A phenylalanine, sitting at the end of a short helical stretch rich in hydrophobic side chains, was the landmark of the site studied here. The target was a nucleotide-binding protein of the universal stress protein UspA family from Pseudomonadota, possibly a single domain of it, and the binder was an antibody Fv. Every structure and every effect described here was computed, and none was measured.

Target sequence: MFRNILLPVNLTEGPHSPRALEAALEYARRDGAHLYVLEVLPDYGLPVVASFFPPEARAAAVRETEQQLADFVRRHVPEGVAVTAVVREGRPYEQILEEAGRHRIDLIVIPSRHMGTMEGFLLGSTAEKVVRHARCSVLVVRD

Starting Fv: VH: EVQLVESGGGLVQPGGSLRLSCAASGFNIKYAFMNWVRQAPGKGLEWVGFIFSKDYEDTTEYSTSVKGRFTISRDNSKNTLYLQMNSLRAEDTAVYYCARFGDNGSLAFWGQGTLVTVSS VL: DIQMTQSPSSLSASVGDRVTITCRASSSISELHWYQQKPGKAPKLLIYDASDLLSGVPSRFSGSGSGTDYTLTISSLQPEDFATYYCQQAESLPFTFGQGTKLEIK

The predicted pose of the binder on its target:
């Protein structure tokens, strides 16, 4: 059913979401799909990030993140699953949507975290924007 | 869940010093952009400063009203943000909040605040 | 510094009323956020990116605008909406808030 699956991860927040990874792996194995694992190095939409950090310093941060992501994929993605690790910099939801277009992604698997002191359960702004704007199927995995 | 709990507020004399703490849980403070925002009694909100994530070398920035007197730092082993306040003035009297950016540059997560009173 | 000017500074209204609060930036900005604060409580994010409601915020809240002029609208005021509202820019340092709009029950 699915041919290209995008799994955004955030290795810098506490425990990664094992349920989202396991769901993405289940679909990848079942359908023989290509798994794209994306980490976004966030700038939080803050224009000041570019003014304080020139391109060379930002490229170094991206390379460090690429090493961390490669280690994550090696530890957690079984042999036999076709996988590509990708690091982007920017606003997470924008980079997720752009990456989905680059690889003709037909399923995005995205975790939804409960937001702390806010009343009731709230989707994070990334998940909400991805669901609203994606042109493909989105699986929101609640932890 | 994301939680932020400030502590260390109290009464201090002008010219004195005080260190505020913000204990974080539900995320790794090392990789977050963390903010201090204050509110004088009966007044509006004023951004005090922030610290960039470790990926951006923990760079700090401050409002002009506090620059040179206040220092933001974090202790990653305790998952705790600090605000060191020196040379305190009466106009620094406020409730001090720590806050974390959401995915979009908005302050999506706030602590409950801690009161600092600067009075002789 | 980008100054954020809210209008009005205070407003009295009845349950069921439509309320509009404006926020003007002293120079063009790309992102604006709205917060609600009740007495004795921390501010609470309502609207991000000018018009996007945070999950769990009632649909009676809406935001619009771009450039220098932004608006928060409450379409049918409820008792729990009486609070102080702040706009905030994160375009450039220092990050700045509007002076606030206090919304009181008539």
């Amino acid at each position: 059913m699915f041919r290209n699956i995008l799994l955004p991860v955030n290795l810098t927040e506490g425990p990664h979401s094992p349920r989202a990874l396991e769901a993405a792996l289940e679909y990848a194995r079942r359908d023989g799909a290509h798994l794209y694992v994306l980490e976004v190095l966030p700038d939080y939409g803050l224009p000041v990030v570019a003014s304080f950090f020139p391109p060379e310093a930002r490229a170094a941060a991206v390379r460090e993140t690429e090493q961390q992501l490669a280690d994550f994929v090696r530890r957690h993605v079984p042999e036999g699953v076709a996988v590509t690790a990708v690091v982007r910099e920017g606003r997470p939801y924008e980079q997720i949507l752009e990456e989905a277009g680059r690889h003709r992604i037909d399923l995005i698997v995205i975790p939804s975290r409960h937001m702390g002191t806010m009343e009731g359960f709230l989707l994070g702004s990334t998940a909400e924007k991805v669901v609203r704007h994606a042109r493909c199927s989105v699986l929101v995995v609640r932890d | 869940e994301v939680q932020l709990v400030e502590s260390g507020g109290g009464l201090v004399q002008p010219g004195g010093s005080l260190r505020l703490s913000c204990a974080a849980s539900g995320f790794n403070i090392k990789y977050a952009f963390m903010n201090w925002v204050r509110q004088a009694p009966g007044k509006g909100l004023e951004w005090v400063g922030f610290i960039f994530s470790k990926d951006y070398e923990d760079t700090t920035e401050y409002s002009t009203s506090v620059k040179g007197r206040f220092t933001i730092s974090r202790d990653n082993s305790k998952n705790t943000l600090y605000l060191q306040m020196n040379s305190l003035r009466a106009e620094d009297t406020a409730v001090y909040y720590c806050a974390r950016f959401g995915d979009n540059g908005s302050l999506a997560f706030w602590g409950q605040g801690t009161l600092v009173t600067v009075s002789s | 510094d980008i100054q954020m000017t809210q209008s009005p500074s205070s407003l009295s209204a009845s349950v069921g009323d439509r309320v509009t609060i404006t926020c003007r930036a002293s120079s063009s900005i790309s992102e604006l956020h709205w917060y609600q604060q009740k007495p004795g409580k921390a501010p609470k994010l309502l609207i991000y990116d000018a018009s996007d409601l945070l999950s769990g915020v009632p649909s009676r809240f809406s935001g619009s605008g771009s450039g220098t002029d932004y608006t928060l609208t409450i379409s049918s005021l409820q008792p729990e909406d009486f609070a102080t509202y702040y706009c905030q820019q994160a375009e450039s340092l220092p990050f700045t808030f509007g002076q606030g709009t206090k919304l009181e029950i008539k």

Residues are numbered sequentially along each chain, not by an antibody numbering scheme. In the starting model, heavy-chain Phe33, Phe52, Tyr56 and Phe101 and light-chain Leu93 and Phe95 covered the target's hydrophobic stretch from Tyr44 to Phe53. Acidic light-chain residues paired with target Arg91 and Lys129, while heavy-chain Asp103 hydrogen-bonded to target Thr126. Each mutant was built on the best design so far, called the baseline, and compared with it.

Light-chain S92V, in CDR-L3, left predicted binding about the same. The serine had only grazed target Val48, and the valine made no lasting contact. Nearby, light-chain Glu91 settled against target Pro47, and light-chain Phe95 moved from target Leu46 to Val48. A more hydrophobic side chain presumably offered little where it did not reach the target. The starting design remained the baseline.

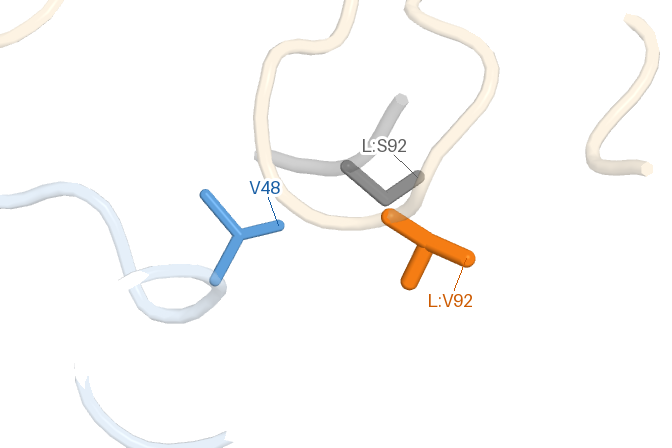
Light-chain S92V beside target Val48, with the old side chain in gray, the new one in orange and the target's residues in blue. Here and below, any dashes link polar atoms that lie close in one sampled model; the text goes by what most predictions agree on, which may be fewer bonds.

Heavy-chain A108E, in CDR-H3, was predicted to strengthen binding. The alanine had made no steady contact, whereas the longer glutamate just reached target Ser125, at the start of a helix. An acidic group can suit such a polar spot, but no hydrogen bond or salt bridge appeared, so the contacts explained little of the gain. This mutant became the baseline.

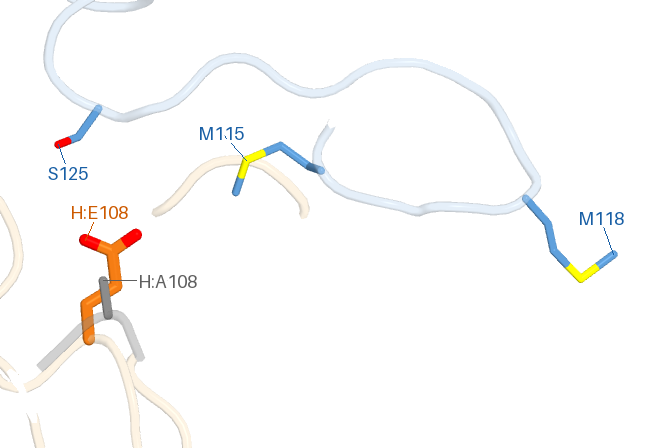
Heavy-chain A108E with target Met115, Met118 and Ser125.

Light-chain A90L, in CDR-L3, came out ahead in the prediction. Alanine had brushed target Leu46 and Pro47, while leucine packed properly against Leu46. The larger side chain probably filled space beside this hydrophobic loop residue. Elsewhere, heavy-chain Asn104 gained a hydrogen bond to target Ser125 and heavy-chain Tyr56 met target Arg58, although the backbone hydrogen bond between heavy-chain Gly105 and target Tyr44 was among the contacts lost. Leu90 was carried forward.

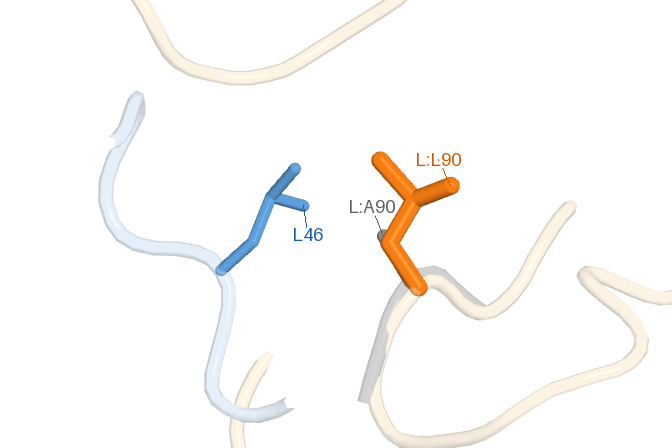
Light-chain A90L with target Leu46.

The next mutant combined heavy-chain F52L and S106A with light-chain I29L, and its predicted binding was stronger. In CDR-H2, Phe52 had rested on target Val49 and Phe53, but the leucine only skimmed Phe53. Neither position 106 in CDR-H3 nor position 29 in CDR-L1 held a steady target contact before or after. The new contacts came from other heavy-chain residues: Phe33 with target Asp43, Phe50 with Val48 and Glu57 with Phe53. The loops may have settled more closely around the hydrophobic stretch, but no single substitution could be credited. All three entered the baseline.

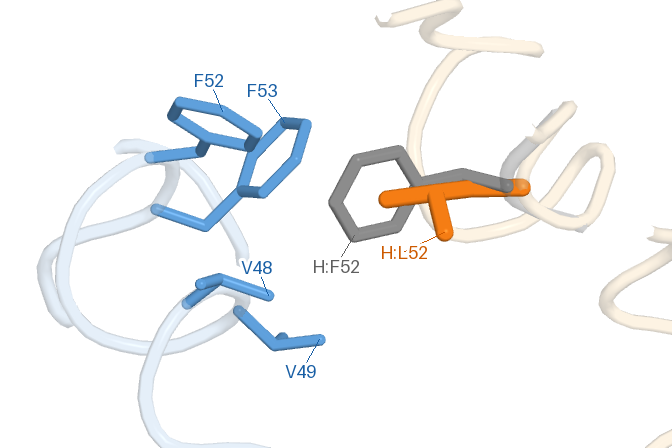
Heavy-chain F52L with target Val48, Val49, Phe52 and Phe53.

With light-chain F95W, in CDR-L3, predicted binding hardly moved. Phenylalanine had been in light contact with target Leu46 and Val48, and the larger tryptophan packed against both. Meanwhile, heavy-chain Asn104 lost its backbone hydrogen bond to target Arg91, and light-chain Asp52 stopped packing on target Lys129. These losses may have offset the extra hydrophobic contact. The baseline kept Phe95.

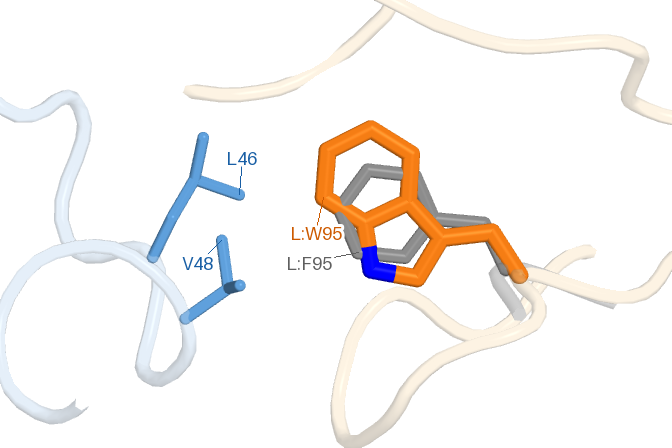
Light-chain F95W with target Leu46 and Val48.

Light-chain L90I was predicted to weaken binding. Like leucine, isoleucine packed on target Leu46. Heavy-chain Tyr56 gained a contact with target Asp43, and the Asn104 backbone bond disappeared, as it had in the preceding mutant without a net penalty. The contacts therefore gave no clear cause. Isoleucine branches closer to the backbone, and may have fitted this space less comfortably despite its equal size. Leu90 stayed.

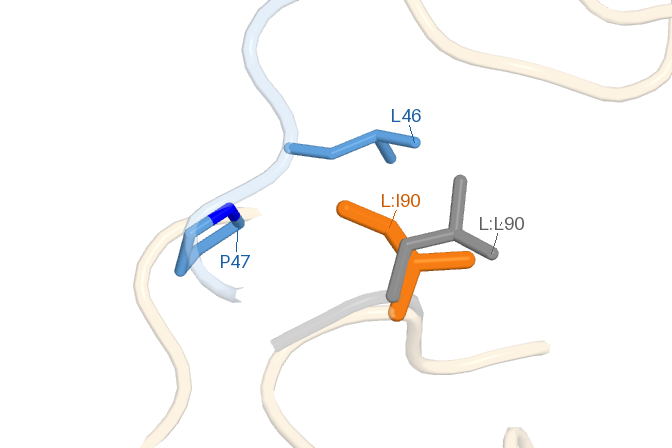
Light-chain L90I with target Leu46 and Pro47.

Light-chain L93F, also in CDR-L3, came out behind in the prediction. Both side chains lay against target Val48 and Phe52. With the aromatic ring present, however, heavy-chain Phe50 lost Val48, heavy-chain Glu61 lost Phe52, and the Asn104 backbone bond was absent. The bulkier residue may have crowded its neighbors away from the very target residues they shared with it. Leu93 was retained.

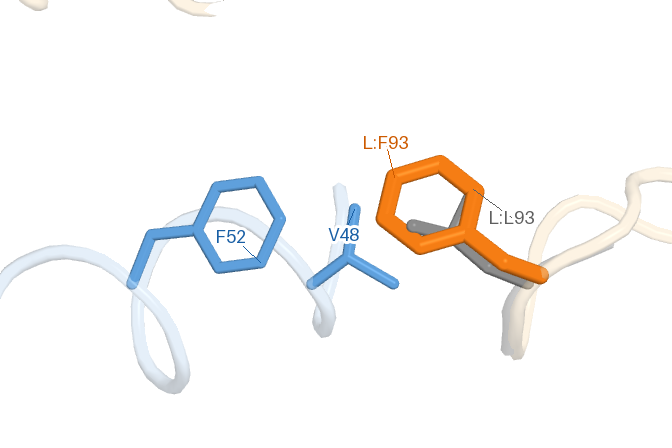
Light-chain L93F with target Val48 and Phe52.

Light-chain D49S, in CDR-L2, made no appreciable difference to predicted binding. Aspartate had formed a salt bridge with target Arg91, which serine barely reached, and the Asn104 backbone bond to that arginine also went. Light-chain Glu31 formed a salt bridge with Arg91 instead, so one acidic partner may have stood in for another. The baseline was unchanged.

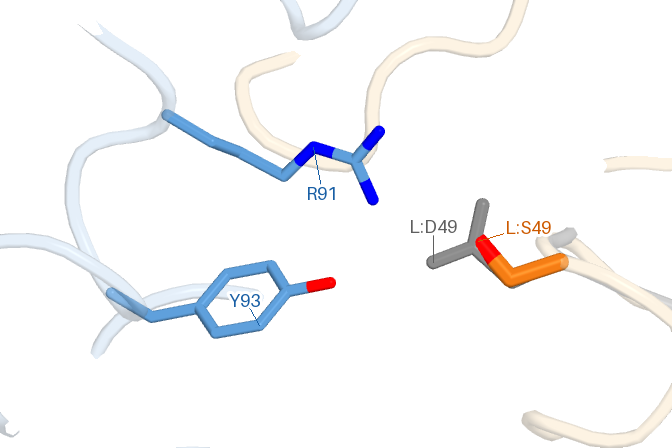
Light-chain D49S with target Arg91 and Tyr93.

For heavy-chain E57K, in CDR-H2, predicted binding was level with the baseline. Glutamate and lysine both packed on target Phe53, and no other contact changed. That a charge reversal mattered so little suggested that the contact used the hydrocarbon portion of the side chain, which both residues provide. Glu57 remained.

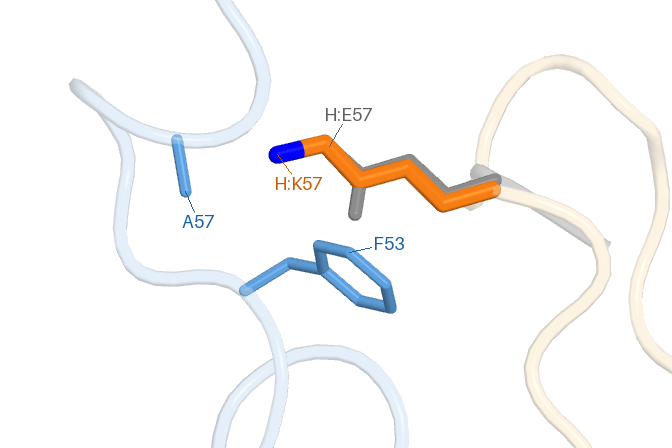
Heavy-chain E57K with target Phe53 and Ala57.

Heavy-chain F101I, in CDR-H3, came out about even in the prediction. Isoleucine preserved the packing that phenylalanine had made on target Tyr44 and Leu46. The Asn104 backbone bond was lost, while light-chain Glu31 paired with target Arg91 and heavy-chain Tyr56 reached target Asp43. Hydrophobic bulk seemed sufficient here, with no particular need for an aromatic ring. The substitution was not carried forward.

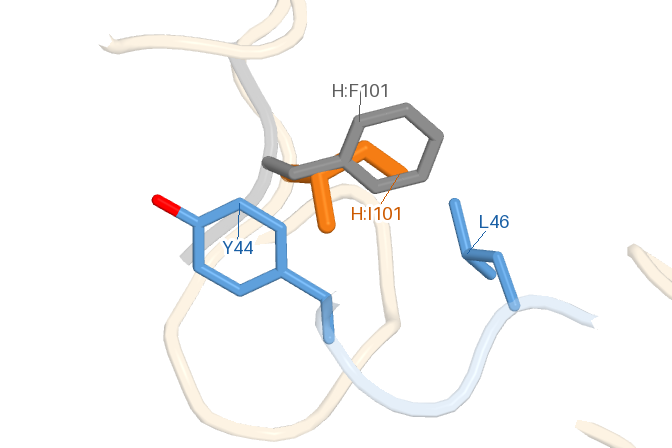
Heavy-chain F101I with target Tyr44 and Leu46.

Heavy-chain D55N, in CDR-H2, was predicted neither to strengthen nor to weaken binding. Aspartate had packed on target Leu41 and Ala61 while lying near the like charge of Glu64. Asparagine removed that charge pairing and kept Leu41, but it no longer packed on Ala61, and heavy-chain Thr59 lost target Phe52. Any relief from repulsion was perhaps small, or balanced by the lost packing. Asp55 stayed in the baseline.

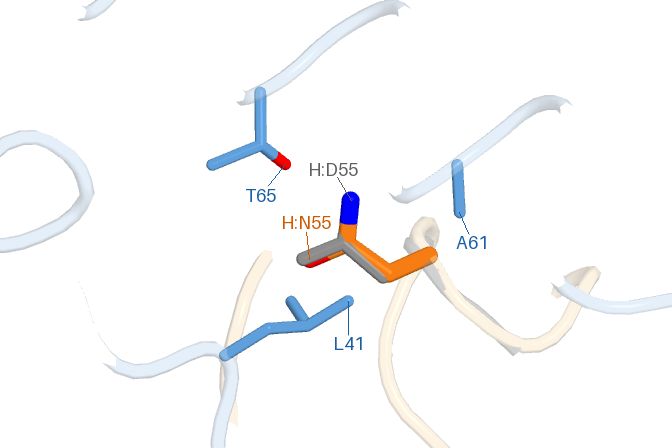
Heavy-chain D55N with target Leu41, Ala61 and Thr65.

After the neighboring heavy-chain substitution K54N, predicted binding was much as before. Lysine had formed a salt bridge with target Glu64, whereas asparagine had no steady partner, and heavy-chain Thr59 also slipped off target Phe53. The salt bridge apparently contributed little, as often happens when water competes for both charged groups. Lys54 was kept.

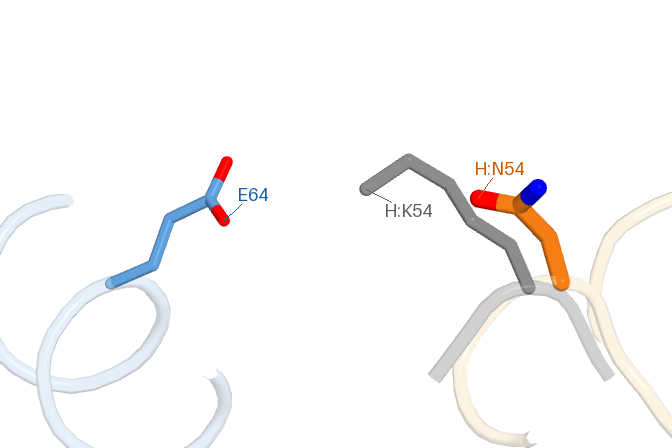
Heavy-chain K54N with target Glu64.

Predicted binding was weaker with light-chain L53W, in CDR-L2. Leucine had just touched target Glu128, and tryptophan touched Arg132 on the same helix no more firmly. Light-chain Glu31 gained its salt bridge to target Arg91 as the Asn104 backbone bond vanished, an exchange already seen without a penalty. The contacts did not account for the decline, though a large ring may have been awkward to accommodate beside this charged surface. The baseline held.

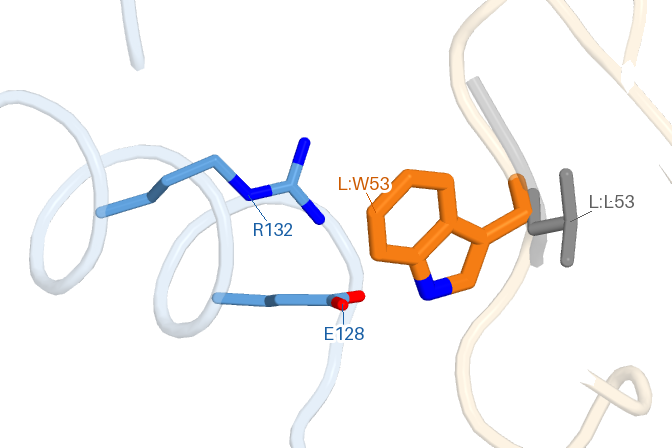
Light-chain L53W with target Glu128 and Arg132.

A mutant joining heavy-chain R100E and D103E, both in CDR-H3, with light-chain E91V, in CDR-L3, came out far behind in the prediction. Arg100 had lightly touched target Glu13, and glutamate in its place made no steady contact. Glu103 preserved the aspartate's packing on target Pro92 and hydrogen bond to Thr126, but brought its negative charge close to Glu13. Val91 grazed target Pro47 and Val48 just as the glutamate had. Light-chain Leu90 lost its packing on target Leu46, and the same exchange of partners occurred at Arg91. Repulsion near Glu13 and looser packing at Leu46 were plausible causes, but the three substitutions could not be separated. None was kept.

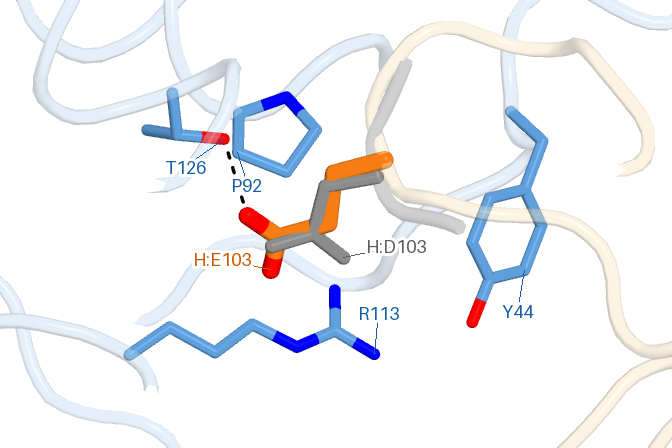
Heavy-chain D103E with target Tyr44, Pro92, Arg113 and Thr126.

The best design overall thus carried heavy-chain F52L, S106A and A108E together with light-chain I29L and A90L. Its predicted binding was far stronger than that of the starting Fv, and its interface was modelled with confidence.

Final Fv: VH: EVQLVESGGGLVQPGGSLRLSCAASGFNIKYAFMNWVRQAPGKGLEWVGFILSKDYEDTTEYSTSVKGRFTISRDNSKNTLYLQMNSLRAEDTAVYYCARFGDNGALEFWGQGTLVTVSS VL: DIQMTQSPSSLSASVGDRVTITCRASSSLSELHWYQQKPGKAPKLLIYDASDLLSGVPSRFSGSGSGTDYTLTISSLQPEDFATYYCQQLESLPFTFGQGTKLEIK

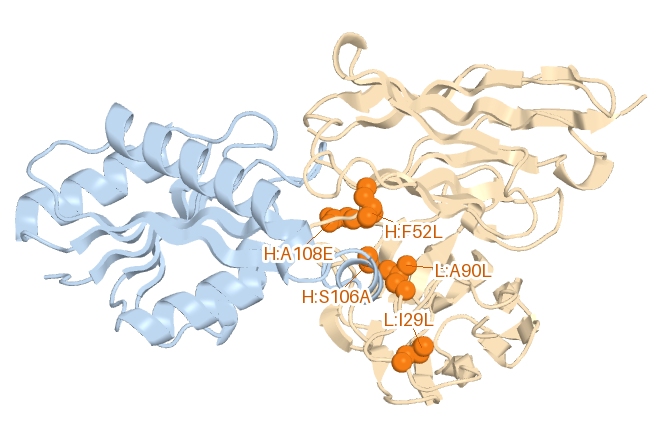
The whole final complex, with the target in pale blue, the binder in pale orange and the side chains that differ from the start as orange spheres.

Above all, the predictions favored well-fitted hydrophobic cover for target Tyr44, Leu46, Val48, Val49, Phe52 and Phe53. Heavy-chain Phe33, Phe50 and Tyr56 supplied aromatic packing, and heavy-chain position 101 accepted either phenylalanine or isoleucine. Light-chain position 90 preferred leucine to both alanine and isoleucine, and light-chain position 93 preferred leucine to phenylalanine.

Around that core, the favored design placed polar side chains against polar partners: heavy-chain Asp103 at target Thr126, heavy-chain Asn104 and Glu108 near Ser125, the hydroxyl of heavy-chain Tyr56 by Glu89, and light-chain acids at Arg91 and Lys129. Individual charges at heavy-chain positions 54, 55 and 57 and light-chain position 49 could be changed with little predicted effect. The predictions argued against larger aromatic rings at light-chain positions 53 and 93 and, more tentatively, against adding negative charge near target Glu13 or loosening the packing on target Leu46.